Substitutions in a nanobody against a Verrucomicrobiota tetratricopeptide repeat protein

The target was a tetratricopeptide repeat protein from Verrucomicrobiota, possibly one domain of it: MTEDELQNLIEDATADYALGETDSALAKLTRASSTAPQSFEAWHALAEVNFSIRQLDAALAAGDRAHALRPTDLFINTTLSRIWMERGDKARAEHYGAQAKIQSWKEQLQNPPEPDARASI

The starting nanobody, numbered sequentially like the target, was: EVQLQASGGGLVQAGGSLRLSCAASGRTSRILAMAWFRQAPGKEREFVTAIFPRRGVTSYTDSVKGRFTISRDNAKNTVYLEMNSLKPEDTAVYYCATWTYPRLTLWKSVEGYNYWGQGTQVTVSS

The predicted pose of the binder on its target:
């Protein structure tokens, strides 16, 4: 699968999810992750969709694959923290939450937020 | 890297219309979705609408359905927001945004977008 074909498949899955067509989104993301198993984006999206429908075991399996590919990614650590909180494992949820917080601070230092993105809060 | 330029804001009376534009430049072949957000004075930036360009799938927040239309000119990498039947509560700074990296479940959230245009002011007077 080419990188362009992979990106198209993920975009189509995102559009399916936005329309509420979750089974179709999962089918596309399962194909993306099985065909391109080194794709962080495919595994992370698969984890997110499974989490949104409360399939926690599937979300964790996909999330662990994405995390192994990019261990410091802000969003996968946030996703894993949320999955573990829903599973009732507060210690693991706090571990991933702490890693996400550290990465968020690093990113703000390197790429300060747009002036109005957070200013009114 | 993607750069976004939003334009087309202005002052209009209630019931009027405006058309906003958001032109994307740079590495645009990796854009997965384009969206409009707005921020009224004293409020948080909120989702208005998005388009997923390959399939032309669109989504709208409830308060603008039937009045606003998002569209895309793929040849120009430009997204338009046609705003009709404008109300004073539509007064806000309108921002276009995109991502080149999927954050699938965050597509209605500010956190899901990593490139932002400068805002364009829309003011609707009674």
């Amino acid at each position: 699968m080419t990188e362009d074909e992979l990106q198209n498949l993920i975009e189509d899955a995102t559009a399916d999810y936005a329309l509420g067509e979750t089974d179709s989104a999962l089918a596309k993301l399962t194909r993306a992750s099985s065909t391109a198993p080194q794709s962080f984006e495919a595994w992370h999206a698969l984890a997110e969709v499974n989490f949104s429908i409360r399939q926690l075991d599937a979300a964790l399996a996909a999330g662990d694959r994405a995390h192994a590919l990019r261990p410091t990614d802000l969003f996968i650590n946030t996703t894993l923290s949320r999955i573990w909180m829903e599973r009732g494992d507060k210690a693991r949820a706090e571990h991933y939450g702490a890693q996400a917080k550290i990465q968020s601070w690093k990113e703000q230092l390197q790429n300060p937020p747009e002036p109005d993105a957070r200013a009114s809060i | 890297e993607v750069q976004l330029q939003a334009s087309g804001g202005g002052l209009v009376q209630a019931g009027g219309s405006l058309r906003l534009s958001c032109a994307a430049s740079g590495r645009t072949s990796r854009i997965l979705a384009m969206a409009w957000f707005r921020q009224a004075p004293g409020k948080e930036r909120e989702f208005v609408t998005a388009i997923f360009p390959r399939r032309g799938v669109t989504s709208y927040t409830d308060s603008v359905k039937g009045r606003f239309t998002i569209s895309r000119d793929n040849a120009k990498n430009t997204v338009y927001l046609e705003m009709n039947s404008l109300k004073p509560e539509d007064t806000a700074v309108y921002y276009c945004a995109t991502w080149t990296y999927p954050r699938l479940t965050l597509w209605k959230s500010v956190e899901g977008y990593n490139y932002w245009g400068q805002g364009t002011q829309v003011t609707v007077s009674s």

All structures and binding effects described here were inferred by computation, not observed in experiments.

In step 1, Leu104 to Tyr in the binder's CDR3 seemed to leave predicted affinity intact. Leucine had packed against target Ala13, Thr14, Tyr17, Ala45 and Val49. Tyrosine kept these neighbors, reached target Leu29 and hydrogen-bonded to Ala13 and Thr14. This largely nonpolar site thus accommodated a ring, without evident gain, and the starting design remained the template, the best design so far.

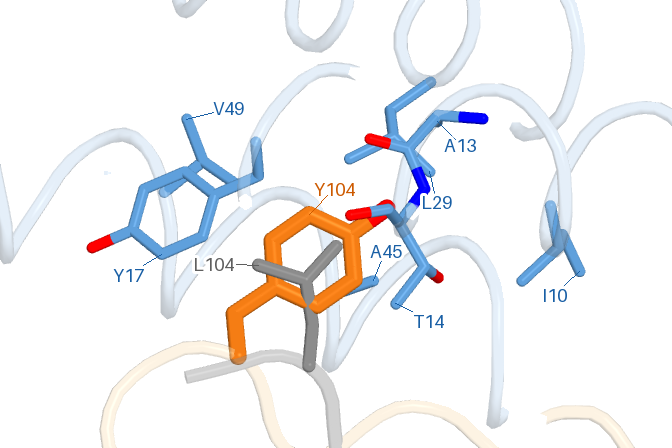
Leu104 to Tyr near target Ala13, Thr14, Tyr17 and Leu29, with the old side chain gray, the new one orange and target residues blue. Here and below, any dashes link polar atoms that lie close in one sampled model; some don't hold up in repeat predictions, and the text doesn't count them.

In step 2, the binder carrying Arg30 to Gly in CDR1 roughly matched the template in predicted binding. Arginine had rested against target Gln7, which glycine only grazed. That packing apparently mattered little, and the template was unchanged.

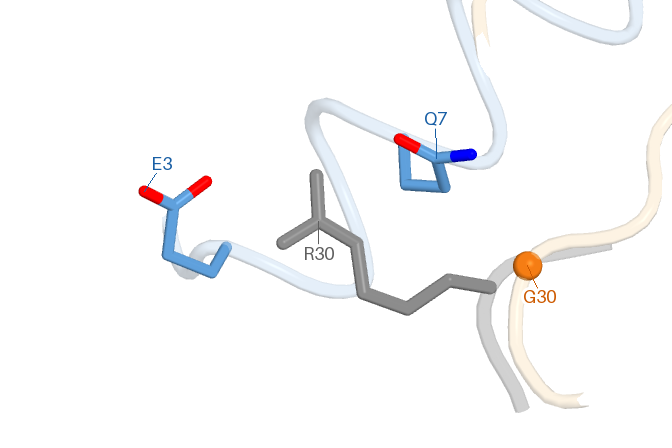
Arg30 to Gly near target Glu3 and Gln7.

In step 3, Tyr101 to Gln and Leu104 to Tyr, both in CDR3, pushed predicted binding sharply upward. The binder shifted on the target. Whereas Tyr101 had lain against target Glu41, glutamine packed against Phe40 and Phe75 and hydrogen-bonded to His44 and Asp73, as suits an amide that can both donate and accept. Tyr104 occupied much the same site as leucine, adding hydrogen bonds to target Thr14 and, through its backbone, Glu48. Since Tyr104 alone had been neutral, the gain probably required Gln101, by itself or in combination. This variant became the template.

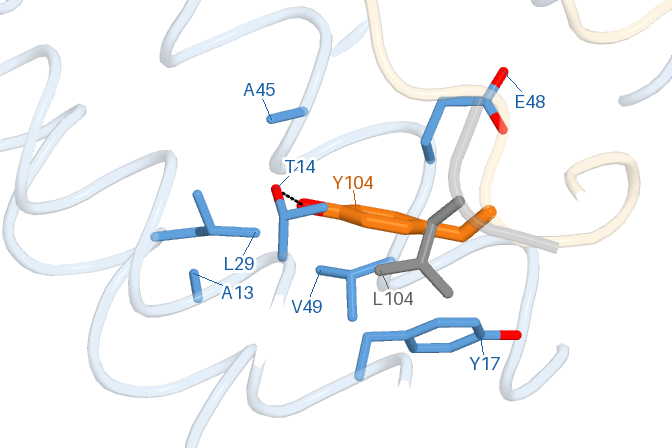
Leu104 to Tyr near target Thr14, Tyr17 and Glu48, with the old binder laid onto the new pose.

In step 4, adding Arg30 to Asn was expected to make binding no different. In the shifted pose, arginine had formed a salt bridge with target Glu41, whereas the shorter, neutral asparagine merely brushed Gln7. The bridge therefore appeared dispensable, and the template stood.

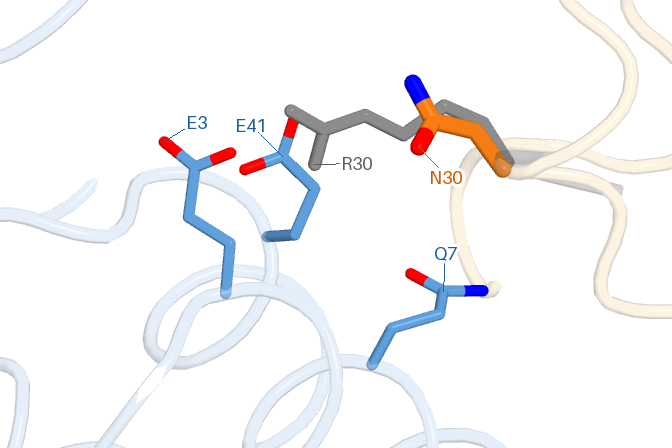
Arg30 to Asn near target Glu3, Gln7 and Glu41.

In step 5, Arg54 to Lys in CDR2 and Pro102 to Leu in CDR3 made the nanobody a far poorer predicted binder than the template. Lysine retained the hydrogen bond to target Asn8 but, despite its charge, lost the salt bridge to Asp12. Proline had touched target Ala45, and leucine extended to Ile10 and Thr14 as well. Binder Ser29 and Leu32 also lost contacts. Either substitution could have been responsible, and neither was kept.

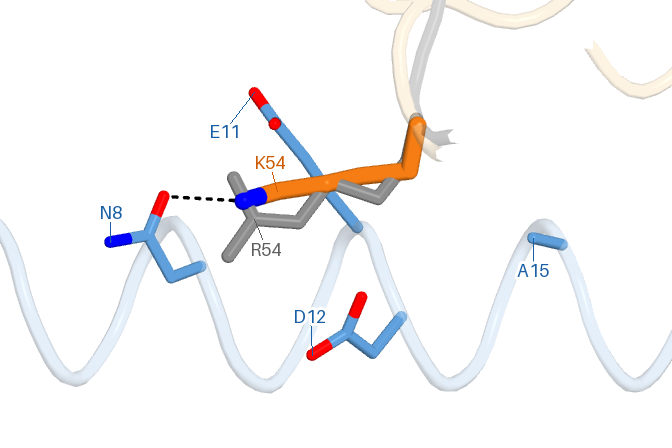
Arg54 to Lys near target Asn8, Glu11 and Asp12.

In step 6, Phe52 to Leu and Arg54 to Leu, both in CDR2, seemed to diminish predicted affinity greatly. Leu52 still met target Thr14 but traded Ala18 for Ala15. Leu54 lay against target Asn8, Glu11 and Asp12 without arginine's hydrogen bond or salt bridge. A hydrocarbon side chain is a poor partner for such an acidic patch, although loss of the ring at 52 may also have contributed. The pair was discarded.

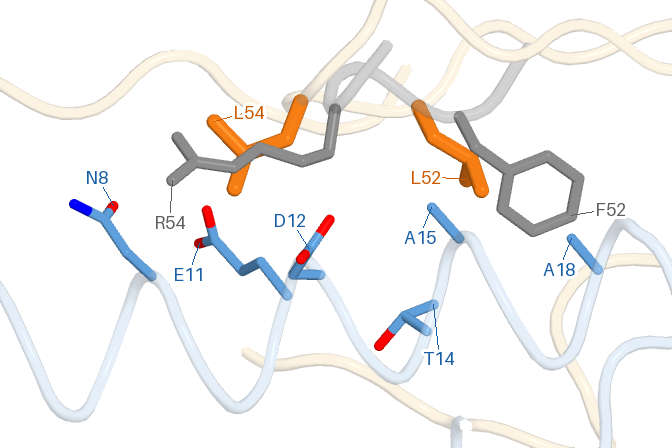
Arg54 to Leu and Phe52 to Leu near target Asn8, Asp12, Thr14 and Ala18.

In step 7, the binder carrying Arg30 to Leu and, in CDR3, Leu106 to Asp fell far short of the template in predicted binding. Arg30 had paired with target Glu41, and Leu106 had packed against target Arg82. The variant could not be placed reliably, so its contacts were unknown. Because position 30 had tolerated glycine and asparagine, Asp106 was the likelier cause, though it was not tested alone. Neither substitution was retained.

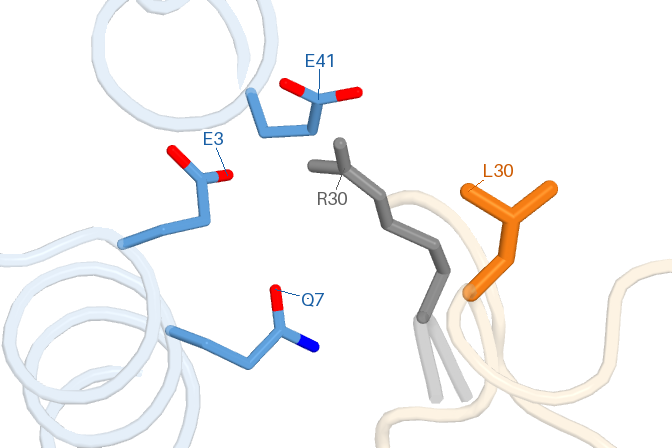
Arg30 to Leu near target Glu3, Gln7 and Glu41.

In step 8, Arg103 to Phe and Tyr104 to Ile in CDR3 drove predicted binding steeply downward. Phenylalanine packed against target His44, Glu48, Phe75 and Thr78, giving up arginine's salt bridge to Glu48 and hydrogen bond to Thr78. Isoleucine stayed in the tyrosine's site but lost its hydrogen bonds and its reach to target Leu29. The pose moved, and binder Gln101 lost its bonds to target His44 and Asp73, which may explain part of the decline. The template was unchanged.

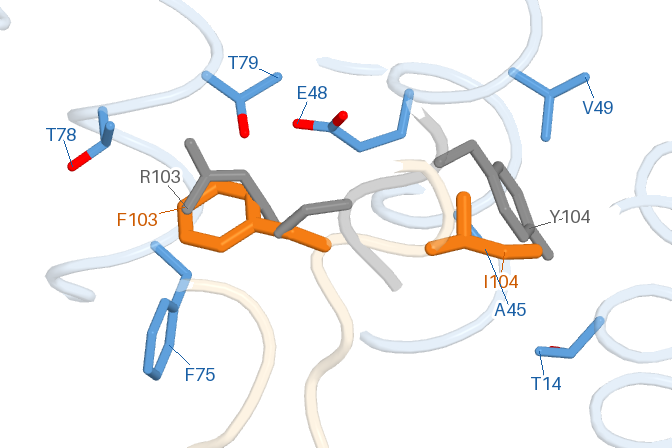
Tyr104 to Ile and Arg103 to Phe near target Thr14, Glu48, Val49 and Phe75.

In step 9, adding Ser29 to Met in CDR1 and Arg103 to Leu was expected to make binding weaker. Ser29 had made a backbone hydrogen bond to target Gln7, while methionine found no lasting partner. Leu103 kept only the packing against target Phe75. Nearby in CDR1, Arg30 switched from target Glu41 to Glu11 and Leu32 lost its packing, so the cost could have arisen in either loop. The variant was set aside.

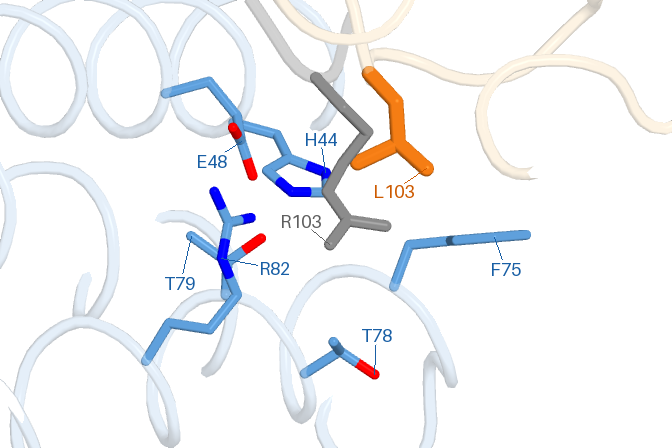
Arg103 to Leu near target Glu48, Phe75, Thr78 and Arg82.

In step 10, Pro102 to Leu alone made the nanobody a poorer predicted binder than the template. Proline had sat against target Ala45, whereas leucine touched Thr14 instead, and new contacts elsewhere did not compensate. Proline's compact ring and constrained backbone may have held CDR3 in a suitable shape, which could also account for some of the loss in step 5. Proline was retained.

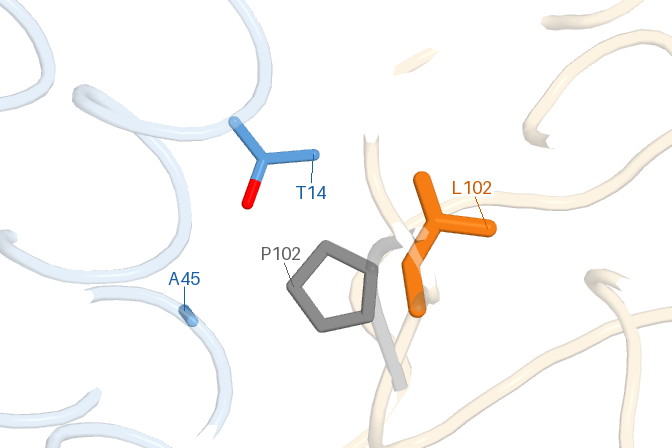
Pro102 to Leu near target Thr14 and Ala45.

In step 11, Ser29 to Asp and Phe52 to Tyr seemed to enhance predicted affinity. Their own contacts did not explain this: Asp29 kept the backbone hydrogen bond to target Gln7, and Tyr52 covered Thr14 and Ala18 as phenylalanine had. Elsewhere, binder Arg54 gained a salt bridge to target Glu11, Arg55 a hydrogen bond to the Asp12 backbone, and Arg103 one to Thr79. The benefit may have been indirect and could not be assigned to either substitution. Both entered the template.

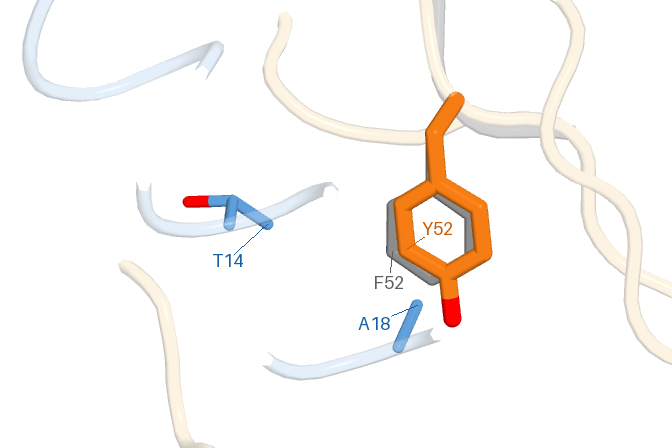
Phe52 to Tyr near target Thr14 and Ala18.

In step 12, the binder carrying Arg103 to Thr outperformed the template in predicted binding. Threonine kept only the contact with target Phe75, forfeiting the salt bridge to Glu48 and hydrogen bonds to Thr78 and Thr79, but also removing a positive charge near target Arg82. Binder Pro102 gained packing against target Glu41 and His44, and Thr105 a backbone bond to Glu48, although Gln101 lost its bond to His44. Leucine and phenylalanine had also removed the charge, in pairs that fared worse, so threonine's small size may have helped the loop settle. This variant became the template.

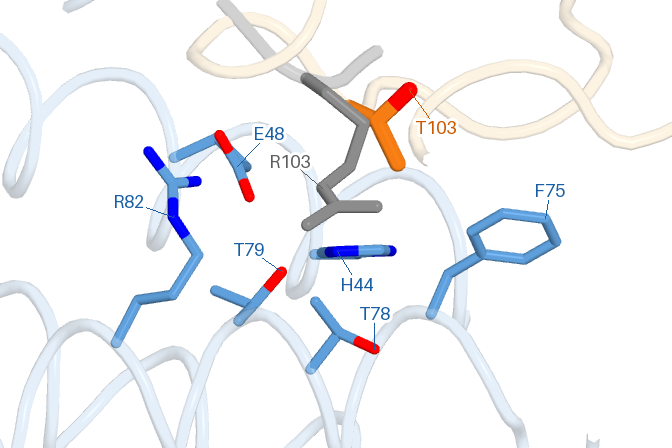
Arg103 to Thr near target Glu48, Phe75, Thr78 and Arg82.

In step 13, Tyr52 to Asn pushed predicted binding far downward. The ring had covered target Thr14 and Ala18, and no dependable pose emerged without it. Such small helix residues plausibly present a flat surface that a short polar side chain cannot cover. Tyrosine was kept.

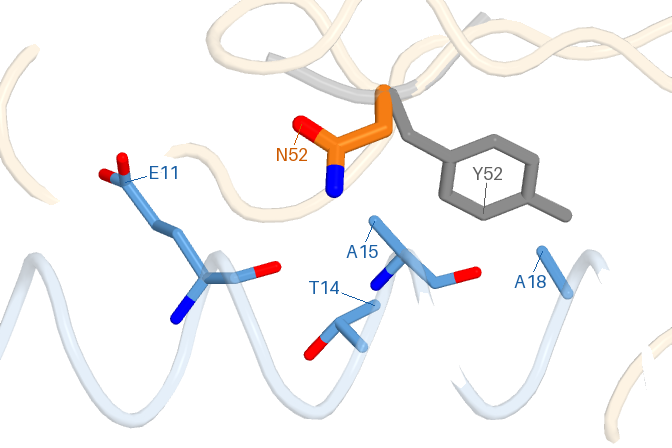
Tyr52 to Asn near target Thr14 and Ala18, with the variant laid onto the earlier design's pose.

In step 14, adding Trp99 to Met and Thr100 to Asn in CDR3 was expected to make little difference to binding. Tryptophan had packed against target Thr14, and threonine had skimmed Glu41. Neither replacement engaged the target consistently, suggesting that both positions were peripheral. The template stood.

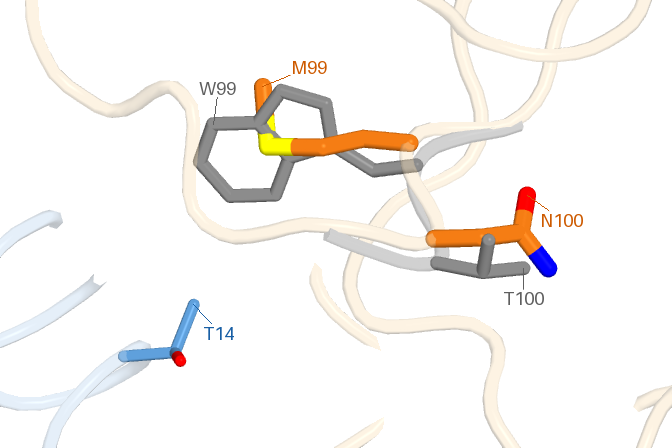
Trp99 to Met and Thr100 to Asn, with target Thr14.

In step 15, Arg55 to Asp in CDR2 and Val110 to Ala in CDR3 made the nanobody a much poorer predicted binder than the template, with no reliable placement on the target. Arg55 had formed a salt bridge with target Asp16 and a hydrogen bond to the Asp12 backbone, whereas Val110 had no persistent contact. Repulsion between Asp55 and these acidic residues was the most plausible cause. The pair was discarded.

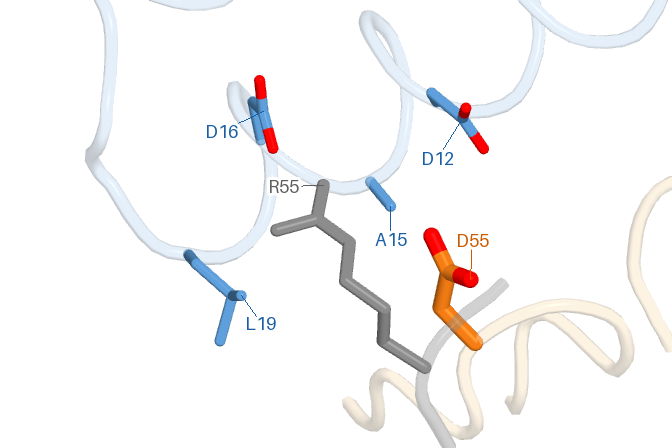
Arg55 to Asp near target Asp12 and Asp16.

In step 16, Trp99 to Met and Val110 to Ala seemed to leave predicted affinity intact. The packing of position 99 against target Thr14 disappeared, and position 110 remained without a stable partner. Tolerance of Ala110 here pointed further to Asp55 as the cause of the preceding loss. The template was unchanged.

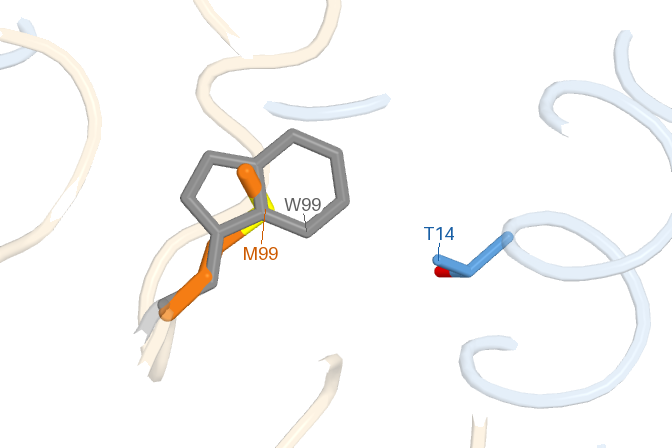
Trp99 to Met, with target Thr14.

In step 17, the binder carrying Arg54 to Phe and Arg55 to Glu greatly underperformed the template in predicted binding. The arginines had formed salt bridges with target Glu11, Asp12 and Asp16, and the variant yielded no trustworthy pose. Replacing them with a nonpolar ring and an acid presumably turned attraction into repulsion, though the two effects were not separated. Both arginines stayed.

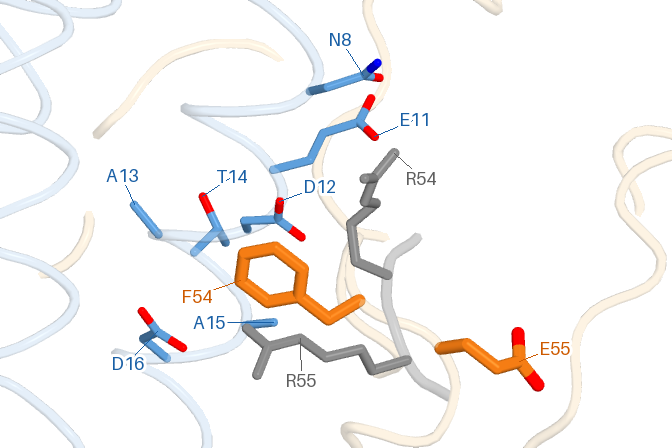
Arg54 to Phe and Arg55 to Glu near target Glu11, Asp12 and Asp16, with the variant laid onto the earlier design's pose.

In step 18, Trp99 to Met alone moved predicted binding essentially nowhere. Methionine again failed to keep the contact with target Thr14, and binder Pro102 and Tyr104 lost a little packing. As in steps 14 and 16, the tryptophan appeared replaceable, and the template stood.

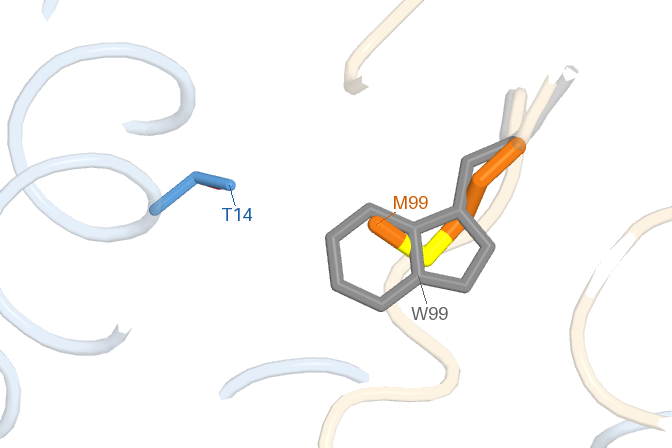
Trp99 to Met, with target Thr14.

The best design overall came from step 12 and carried Ser29 to Asp, Phe52 to Tyr, Tyr101 to Gln, Arg103 to Thr and Leu104 to Tyr. It was predicted to bind far better than the starting nanobody, with a confidently modelled interface.

Its sequence was: EVQLQASGGGLVQAGGSLRLSCAASGRTDRILAMAWFRQAPGKEREFVTAIYPRRGVTSYTDSVKGRFTISRDNAKNTVYLEMNSLKPEDTAVYYCATWTQPTYTLWKSVEGYNYWGQGTQVTVSS

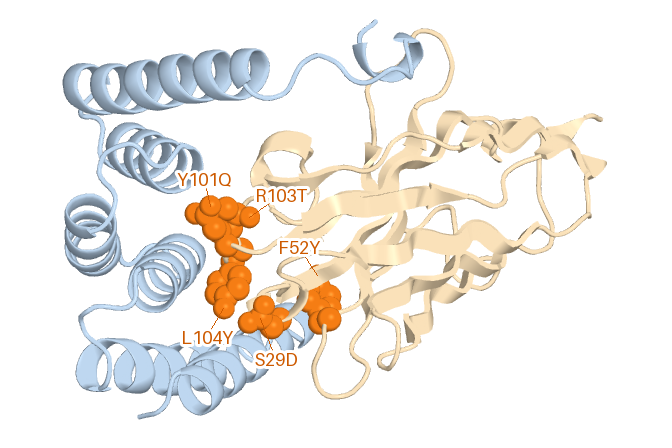
The whole final complex, with the target pale blue, the binder pale orange and side chains that differ from the start as orange spheres.

In CDR2, the predictions favored arginines at 54 and 55, facing target Glu11, Asp12 and Asp16, and an aromatic ring at 52 over target Thr14 and Ala18. In CDR3, they favored glutamine at 101 by target Asp73, Phe40 and Phe75, proline at 102 against Ala45, and a small threonine at 103 beside Phe75. Tyrosine at 104 filled the site lined by target Thr14, Tyr17, Leu29, Ala45 and Val49, although leucine had served equally well in the starting design. Thr105, which was never varied, hydrogen-bonded to target Glu48 and Arg82. Binder positions 30, 99, 100 and 110 appeared more permissive.

The predictions argued most directly against asparagine at 52, leucine at 102 and an acid at 55. Replacing Arg54, placing large nonpolar residues at 103 and introducing aspartate at 106 also looked unfavorable, but each was seen only alongside another substitution.